# Substitutions in an antibody Fv against Clostridium YukD

The target is YukD, a protein of the WXG100 protein secretion system (Wss) of Clostridium.

Target sequence: MNIRVTLDISTYKKGIIDIEVNVDQIIDECLRIVDENLNLNLKLKEINYCKSKRENRIISNYGSFKENNIYTGDILEFI

Starting Fv, numbered sequentially along each chain: VH: QITLKESGPTLVKPTQTLTLTCTFSGFSLSESSVRGSWIRQPPGKALEWLASIFSSDYKAYNPSLKSRLTVTKDTSKNQVVLTMTNMDPVDTATYYCARITPSYLDYWGQGTLVTVSS VL: DIQMTQSPSSLSTSVGDRVTITCRASQDIFNFLAWYQQKPGKAPKLLIYDATKLQSGVASRFSGSGSGTDFTFTISSLQPEDVATYFCQQGLVYPLTFGQGTKLEIK

Modelled complex:
């Protein structure tokens, strides 16, 4: 099942990116693919978690979108 | 019922490569939520995480051991395999495989003691 | 890397007593903390995850509390079968790291 989510990377001055992902993908894997495809030069080793804006809670980047209850329209702020 | 079982040699000589296999039963490694990890425990010592495999192309390694470790997944055999090169007597430990979800280790194998000596 | 420090290293107490073990993280790990029980010669068993949540099939006398850097594991009334080593683990940042363990004995 695919969902459409927003990756907010504005903390690293790299913008806000809308993507379509499979719910079973790992968030960190998704961030790595986006970084590579858009040539963002993120320090991925230093980005281990993000914040769900809808739930106002910290989530691990090493879980899937499904495991973290991320739905279409959700915004993930990388911090 | 979910179970994991480690298999491989119990005695390895210094400099040899260790290969351990973890066989999963009661669930399928083809499911994306089913992920393997390897942890070791020297006799009487703390647990040390070695590696986790999330998919065939996405893995994490303990950085202090990264050059010596390889983890792979064979979904057709429902197995996760750890390879650790250049074994040394300080690597003598009980080696466990476990399922990770995604921050915690909720099912563990029984462990296998690997002794490294000449 | 995030270091996990447990206290005490060992504890000897009586059946029926309340047992408290603490764990401190070297940096904020929010609630990404687990507690495990390891009986002699056996694999670890997950008891508590997300700092406070009891794993399925785990007795209600076990509990966890805390967030941030300071965490507590409690056995409300010690039973003979609780003789084990207990350890914490942070699950926020890779590498995953464990406390050194607390050996619990009955005097």
């Amino acid at each position: 099942m695919n969902i459409r989510v927003t990756l907010d990377i504005s903390t690293y001055k790299k913008g806000i990116i809308d993507i379509e992902v499979n719910v079973d993908q790992i968030i960190d894997e998704c961030l790595r693919i986006v970084d590579e495809n858009l040539n963002l030069n993120l320090k991925l080793k230093e980005i281990n978690y993000c914040k769900s804006k809808r739930e106002n809670r910290i989530i691990s980047n090493y879980g899937s979108f499904k495991e973290n209850n991320i739905y279409t329209g959700d915004i993930l702020e990388f911090i | 019922q979910i179970t994991l079982k480690e298999s491989g040699p119990t005695l390895v000589k210094p400099t040899q490569t260790l290969t351990l296999t973890c066989t999963f039963s009661g669930f399928s490694l083809s499911e994306s939520s089913v992920r393997g990890s390897w942890i070791r425990q020297p006799p009487g010592k703390a647990l040390e995480w070695l590696a986790s495999i999330f998919s065939s192309d996405y893995k994490a390694y303990n950085p202090s051991l990264k050059s010596r470790l390889t983890v792979t997944k064979d979904t057709s055999k429902n197995q996760v395999v750890l390879t650790m090169t250049n074994m040394d007597p300080v690597d003598t430990a009980t080696y466990y495989c476990a399922r990770i979800t995604p921050s915690y280790l909720d099912y563990w194998g029984q462990g296998t003691l690997v002794t490294v000596s000449s | 890397d995030i270091q996990m420090t447990q206290s005490p290293s060992s504890l000897s107490t009586s059946v029926g007593d309340r047992v408290t073990i603490t764990c401190r993280a070297s940096q904020d790990i929010f609630n990404f903390l687990a507690w495990y029980q390891q009986k002699p010669g056996k694999a670890p068993k997950l008891l508590i995850y997300d700092a406070t949540k009891l794993q399925s099939g785990v007795a209600s006398r076990f509990s966890g509390s805390g967030s941030g850097t300071d965490f507590t594991f409690t056995i409300s009334s010690l039973q003979p079968e609780d003789v084990a080593t207990y350890f914490c683990q942070q699950g926020l940042v890779y590498p995953l790291t464990f406390g050194q363990g607390t050996k619990l004995e009955i005097k």

All structures and binding effects described here are computed, and none is measured.

## Step 1: VH Y58N

VH Y58, in CDR-H2, lies against target I26, D28, E29 and R32 and hydrogen-bonds to D28. As a result of Y58N, predicted affinity decreases sharply. The variant has no reliable bound structure. Asparagine can form hydrogen bonds but is probably too short to cover the surface that the ring spans. The starting design remains the incumbent.

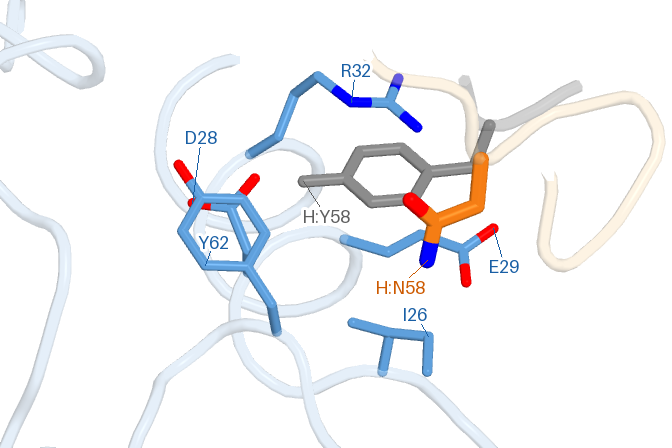
VH Y58N laid onto the earlier pose near target I26, D28, E29, R32 and Y62, with the old side chain gray, the new one orange and target residues blue. The close-ups each come from a single predicted structure, whose polar contacts are dashed; a bond that most other predictions lack is treated as absent in the text.

## Step 2: VH F54T

VH F54, also in CDR-H2, touches target I26 and Y62. Per the model, binding after F54T moves upward relative to the incumbent. Threonine keeps the I26 contact and gives up Y62, whose backbone gains a hydrogen bond from VH R35. A side chain with a polar group may suit this spot better than a purely hydrophobic one. F54T is carried forward.

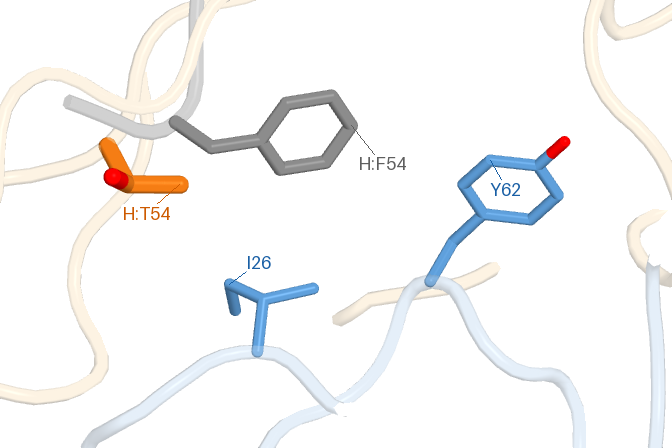
VH F54T beside target I26 and Y62.

## Step 3: VH R35S / VL Y94F

VH R35, in CDR-H1, forms a salt bridge with target E67 as well as its bond to the Y62 backbone. VL Y94, in CDR-L3, rests on target Y62. Given R35S/Y94F, the variant is expected to fall far short of the incumbent, and no dependable pose emerges. Losing the charge pair is a plausible cause, although this step cannot separate it from losing the tyrosine hydroxyl. Neither substitution is kept.

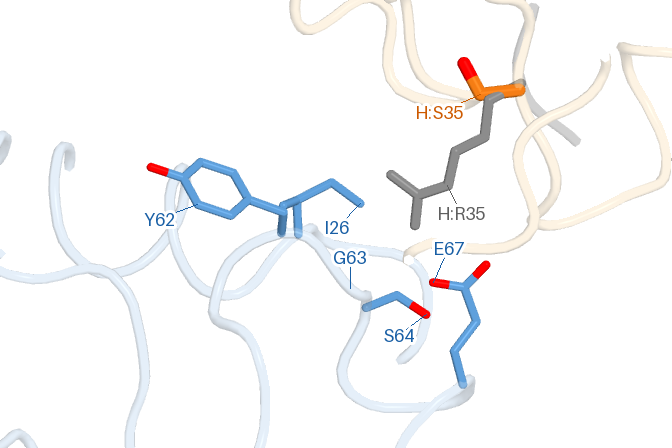
VH R35S laid onto the earlier pose, with target I26, Y62, G63, S64 and E67.

## Step 4: VH P102A

VH P102, in CDR-H3, sits against target G63 and E67. With P102A installed, the Fv is predicted to be an inferior binder. A102 makes a backbone hydrogen bond to E67 but loses the packing, while VH R35 and Y58 gain contact with target I26 and R32, respectively. A methyl group may offer too little surface to replace the proline ring. Proline stays.

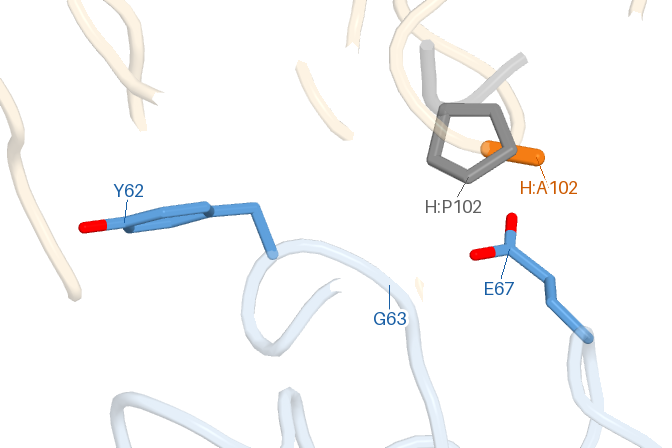
VH P102A near target Y62, G63 and E67.

## Step 5: VH A60L / VH L105F / VL Y94L

VH A60 in CDR-H2 and VH L105 in CDR-H3 have no persistent contact with the target, while VL Y94 touches target Y62. Next to the incumbent, the triple variant is predicted to bind far better.

Both new leucines pack against Y62, and the VL L94 backbone hydrogen-bonds to target N48. VH F105 makes no lasting contact, and VH P102 loses target E67. Two aliphatic side chains may bury the Y62 ring more snugly, but this step alone credits no single substitution. All three enter the incumbent.

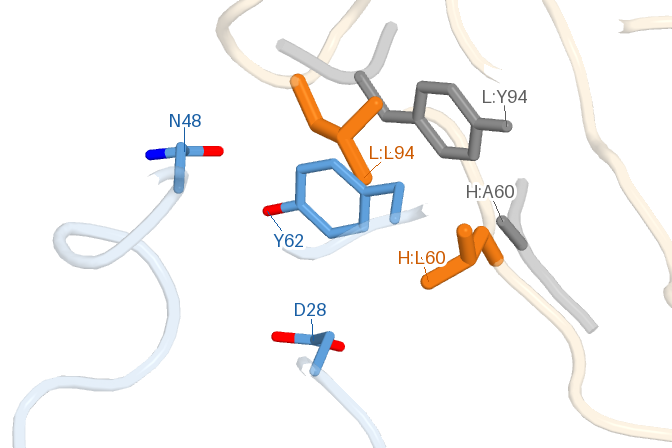
VL Y94L and VH A60L with target D28, N48 and Y62.

## Step 6: VH E31S

VH E31, in CDR-H1, has no stable partner on the target. What E31S does, in the model, is leave binding about as it was. Serine finds no partner either, which probably explains why removing the charge matters so little. The incumbent keeps E31.

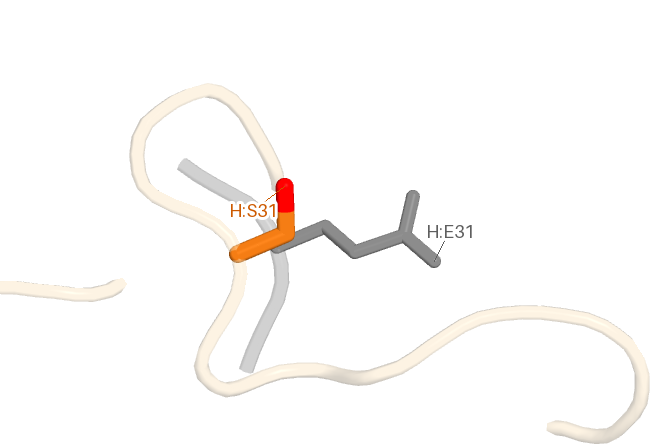
VH E31S, with no target residue near enough to draw.

## Step 7: VH S55Y

VH S55, in CDR-H2, makes no sustained contact with the target. After S55Y, computed affinity roughly holds. The tyrosine reaches target D24, but a ring against a carboxylate may gain little over leaving both in water. An added contact need not add affinity, and S55 is retained.

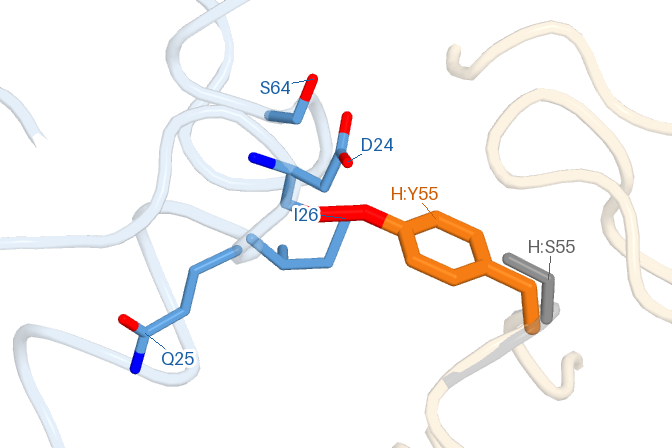
VH S55Y near target D24, Q25, I26 and S64.

## Step 8: VH T54Y

VH T54 rests on target I26. Per the model, binding after T54Y moves neither clearly up nor down. Tyrosine keeps I26 and hydrogen-bonds to the backbone of target Y62. Since a large ring is tolerated, the earlier gain over phenylalanine may reflect polarity more than size: threonine and tyrosine both carry a hydroxyl. T54 stays.

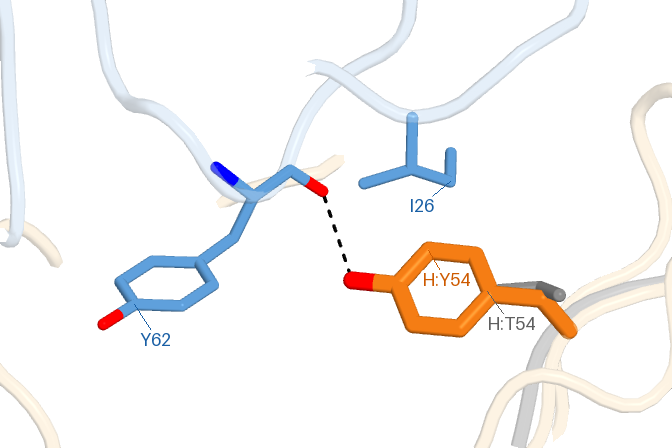
VH T54Y beside target I26 and Y62.

## Step 9: VL F30L

VL F30, in CDR-L1, covers target Y49 and I58. Given F30L, the variant is expected to fall far below the incumbent in binding. Leucine touches the same pair, yet VH L60 loses target Y62 and VL L94 loses its bond to target N48. VH S33 and R35 pick up target E67 and I26, respectively. These distant shifts suggest that the flat aromatic ring helps seat the whole Fv. F30 is retained.

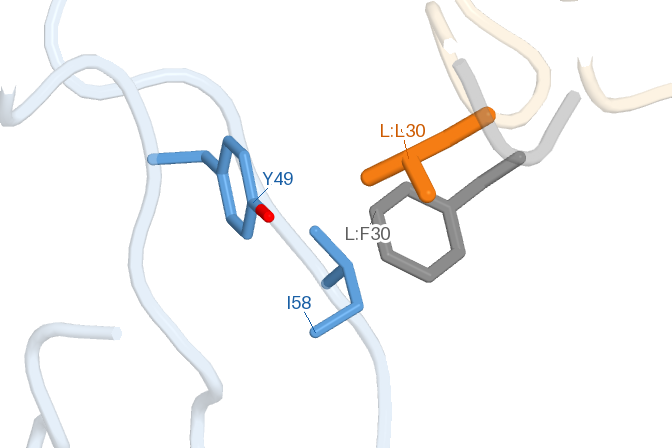
VL F30L against target Y49 and I58.

## Step 10: VH R35S

VH R35, salt-bridged to target E67, is now replaced on its own. With R35S installed, the Fv is modelled as a much poorer binder, and it cannot be placed on the target with confidence. Serine has neither the reach nor the charge to pair with E67, which likely explains the loss. The arginine stays.

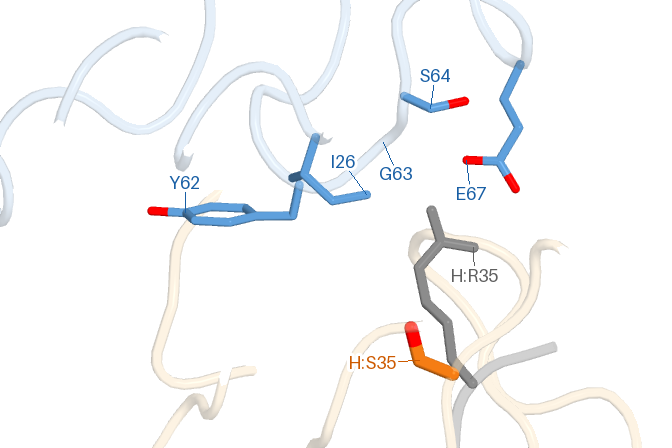
VH R35S superimposed on the earlier pose near target I26, Y62, G63, S64 and E67.

## Step 11: VL L94D

VL L94 lies against target Y62 and bonds through its backbone to target N48. Next to the incumbent, the L94D variant is predicted to bind far worse. There is no trustworthy pose to inspect, but burying a carboxylate beside an aromatic ring is probably costly, especially on an already acidic surface. Leucine is kept.

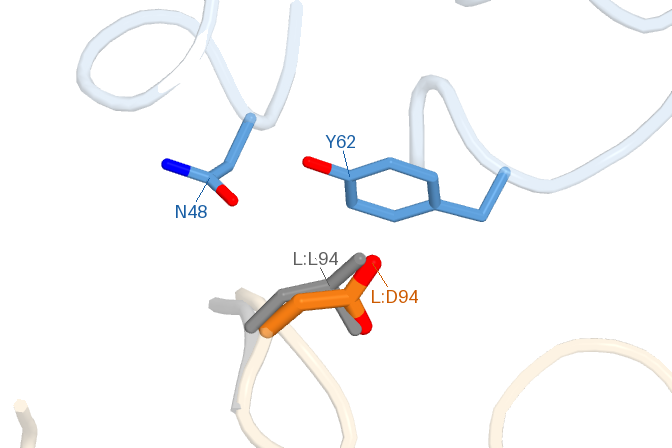
VL L94D laid onto the earlier pose, with target N48 and Y62.

## Step 12: VH P102L / VL V93I

In the incumbent, VH P102 touches target Y62 and G63, and VL V93, in CDR-L3, touches target N48. What P102L/V93I does is boost predicted binding.

VH L102 both packs against target E67 and makes a backbone hydrogen bond to it, while VL I93 stays on N48. In VH, T101 also meets E67, R35 gains target I26, and S56 hydrogen-bonds to target E29. VL L94 loses its bond to N48. Replacing proline frees a backbone NH, and leucine may supply the packing that alanine lacked, although V93I could share the credit. Both substitutions are carried forward.

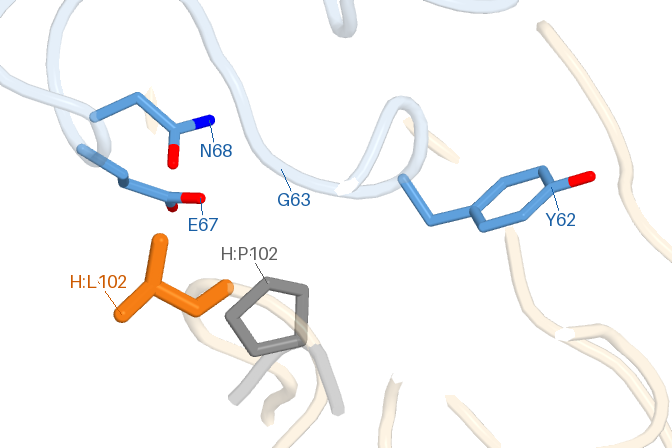
VH P102L with target Y62, G63, E67 and N68.

## Step 13: VH S103A / VL F30Y / VL L94Y

VH S103, in CDR-H3, only grazes target S60 and Y62. VL F30 covers target Y49 and I58, and VL L94 meets Y62. As a result of these three substitutions, modelled affinity decreases.

VH A103 has no lasting contact, while both tyrosines keep their predecessors' partners. VL Y94 adds a backbone bond to target N48, and VL I93 reaches Y49. The contacts do not explain the loss or single out a cause. The incumbent is unchanged.

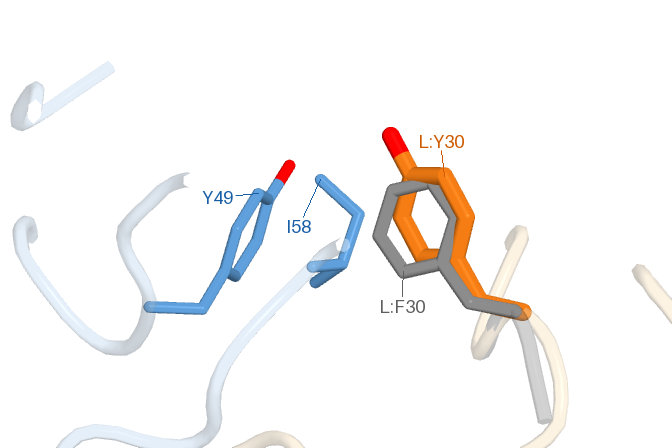
VL F30Y against target Y49 and I58.

## Step 14: VH Y58R

VH Y58 still spans target I26, D28, E29 and R32, with a hydrogen bond to D28. Per the model, binding after Y58R moves steeply downward.

Arginine forms a salt bridge with D28 and touches E29 and R32, but it leaves I26 and puts its positive charge near that of R32. VH L60 also loses target Y62, and VL G91 loses a backbone bond to target S60. Repulsion and lost ring packing probably outweigh the new charge pair. Y58 remains.

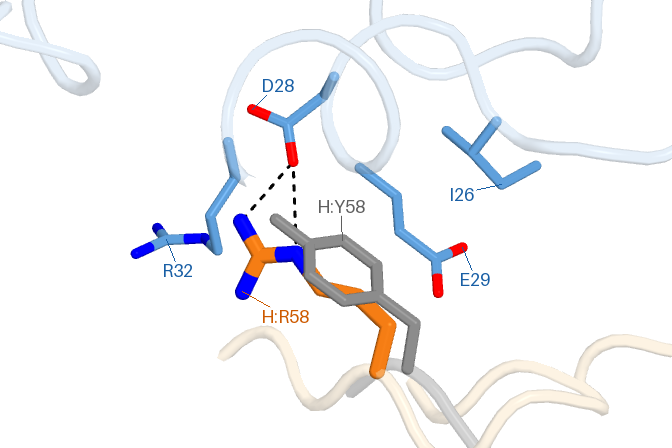
VH Y58R among target I26, D28, E29 and R32.

## Step 15: VH T101G / VL L94Y

VH T101, in CDR-H3, contacts target E67, and VL L94 contacts target Y62. Given T101G/L94Y, the variant is expected to trail the incumbent by a wide margin.

Glycine merely brushes E67, while tyrosine stays on Y62. In VH, S32 lets go of target D24, S33 takes up D24 and target S64, and R35 loses its bond to the Y62 backbone. VL L92 gains a backbone bond to target S60. Glycine may loosen CDR-H3, but either substitution could cause the loss, and neither is kept.

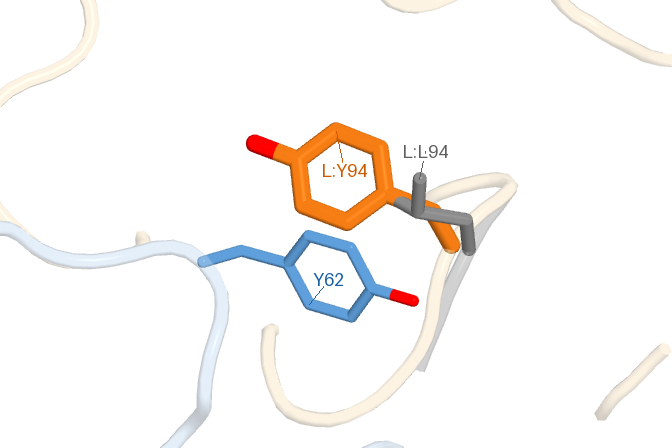
VL L94Y beside target Y62.

## Step 16: VL L94Y

Here VL L94, on target Y62, changes alone. With L94Y installed, the Fv is predicted to be a far weaker binder. Tyrosine still touches Y62, but VL G91 loses its backbone bond to target S60, so the bulkier ring may displace CDR-L3. This isolates a preference for leucine in the incumbent and suggests that Y94L contributes to the gain in step 5. L94 stays.

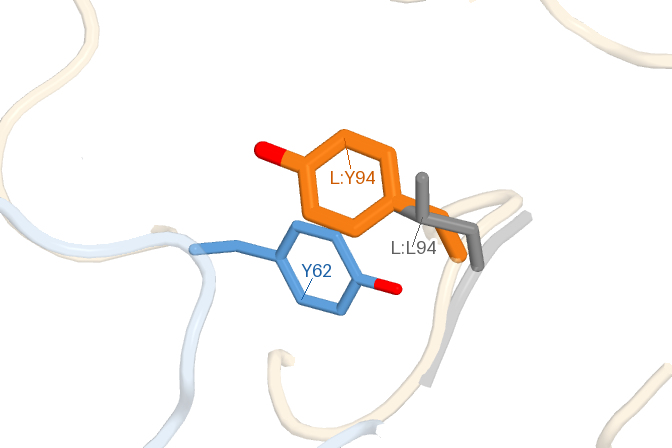
The single substitution VL L94Y, with target Y62.

## Step 17: VH L102P / VL I93V / VL L94Y

All three positions return to their starting residues. VH L102 packs against and bonds to target E67, while VL I93 and L94 touch target N48 and Y62, respectively. Next to the incumbent, this variant binds worse in the model.

Proline moves to target G63, and the step 12 contacts of VH R35, S56 and T101 disappear. Both VL residues keep their partners, VL Y94 adds a backbone bond to N48, and VH Y58 bonds to target R32. The loss is milder than with L94Y alone, suggesting that the cost of tyrosine depends on its surroundings. None of the reversions is adopted.

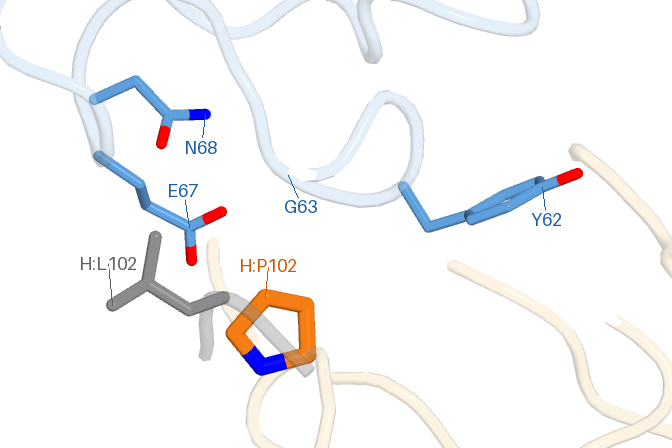
VH L102P near target Y62, G63, E67 and N68.

## The final design

The best design is the incumbent from step 12, carrying VH F54T/A60L/P102L/L105F and VL V93I/Y94L. It is predicted to bind far better than the starting Fv, through a confidently modelled interface.

Final sequence: VH: QITLKESGPTLVKPTQTLTLTCTFSGFSLSESSVRGSWIRQPPGKALEWLASITSSDYKLYNPSLKSRLTVTKDTSKNQVVLTMTNMDPVDTATYYCARITLSYFDYWGQGTLVTVSS VL: DIQMTQSPSSLSTSVGDRVTITCRASQDIFNFLAWYQQKPGKAPKLLIYDATKLQSGVASRFSGSGSGTDFTFTISSLQPEDVATYFCQQGLILPLTFGQGTKLEIK

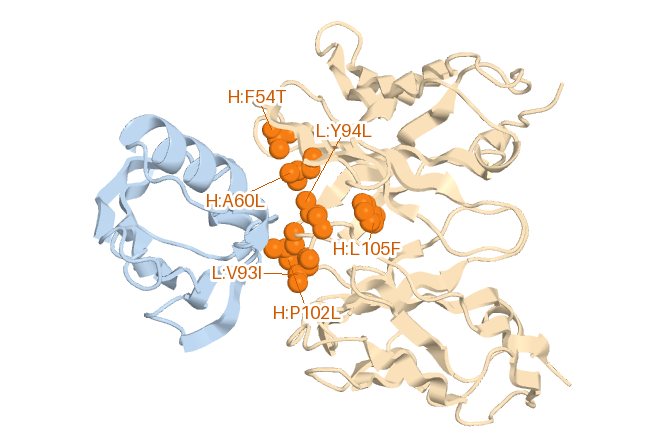
The whole final complex, with the target pale blue, the binder pale orange and side chains that differ from the start as orange spheres.

## What YukD wants from a binder

The predictions favor three anchors present from the start: an arginine at VH 35 to pair with target E67, a tyrosine at VH 58 across target I26, D28, E29 and R32, and a phenylalanine at VL 30 on target Y49 and I58.

Around target Y62, they favor leucine at VL 94. Leucines at VH 60 and VH 102, isoleucine at VL 93 and phenylalanine at VH 105 belong to favorable combinations, though their separate contributions are unresolved. VH 54 accepts threonine or tyrosine, and the substitutions tried at VH 31 and VH 55 make little difference.

The predictions disfavor shrinking the anchors, placing arginine beside target R32, putting aspartate or tyrosine at VL 94, and trimming VH 102 to alanine. Several variants gain a hydrogen bond or salt bridge and still lose computed affinity, so each new contact must be weighed against the packing it disturbs.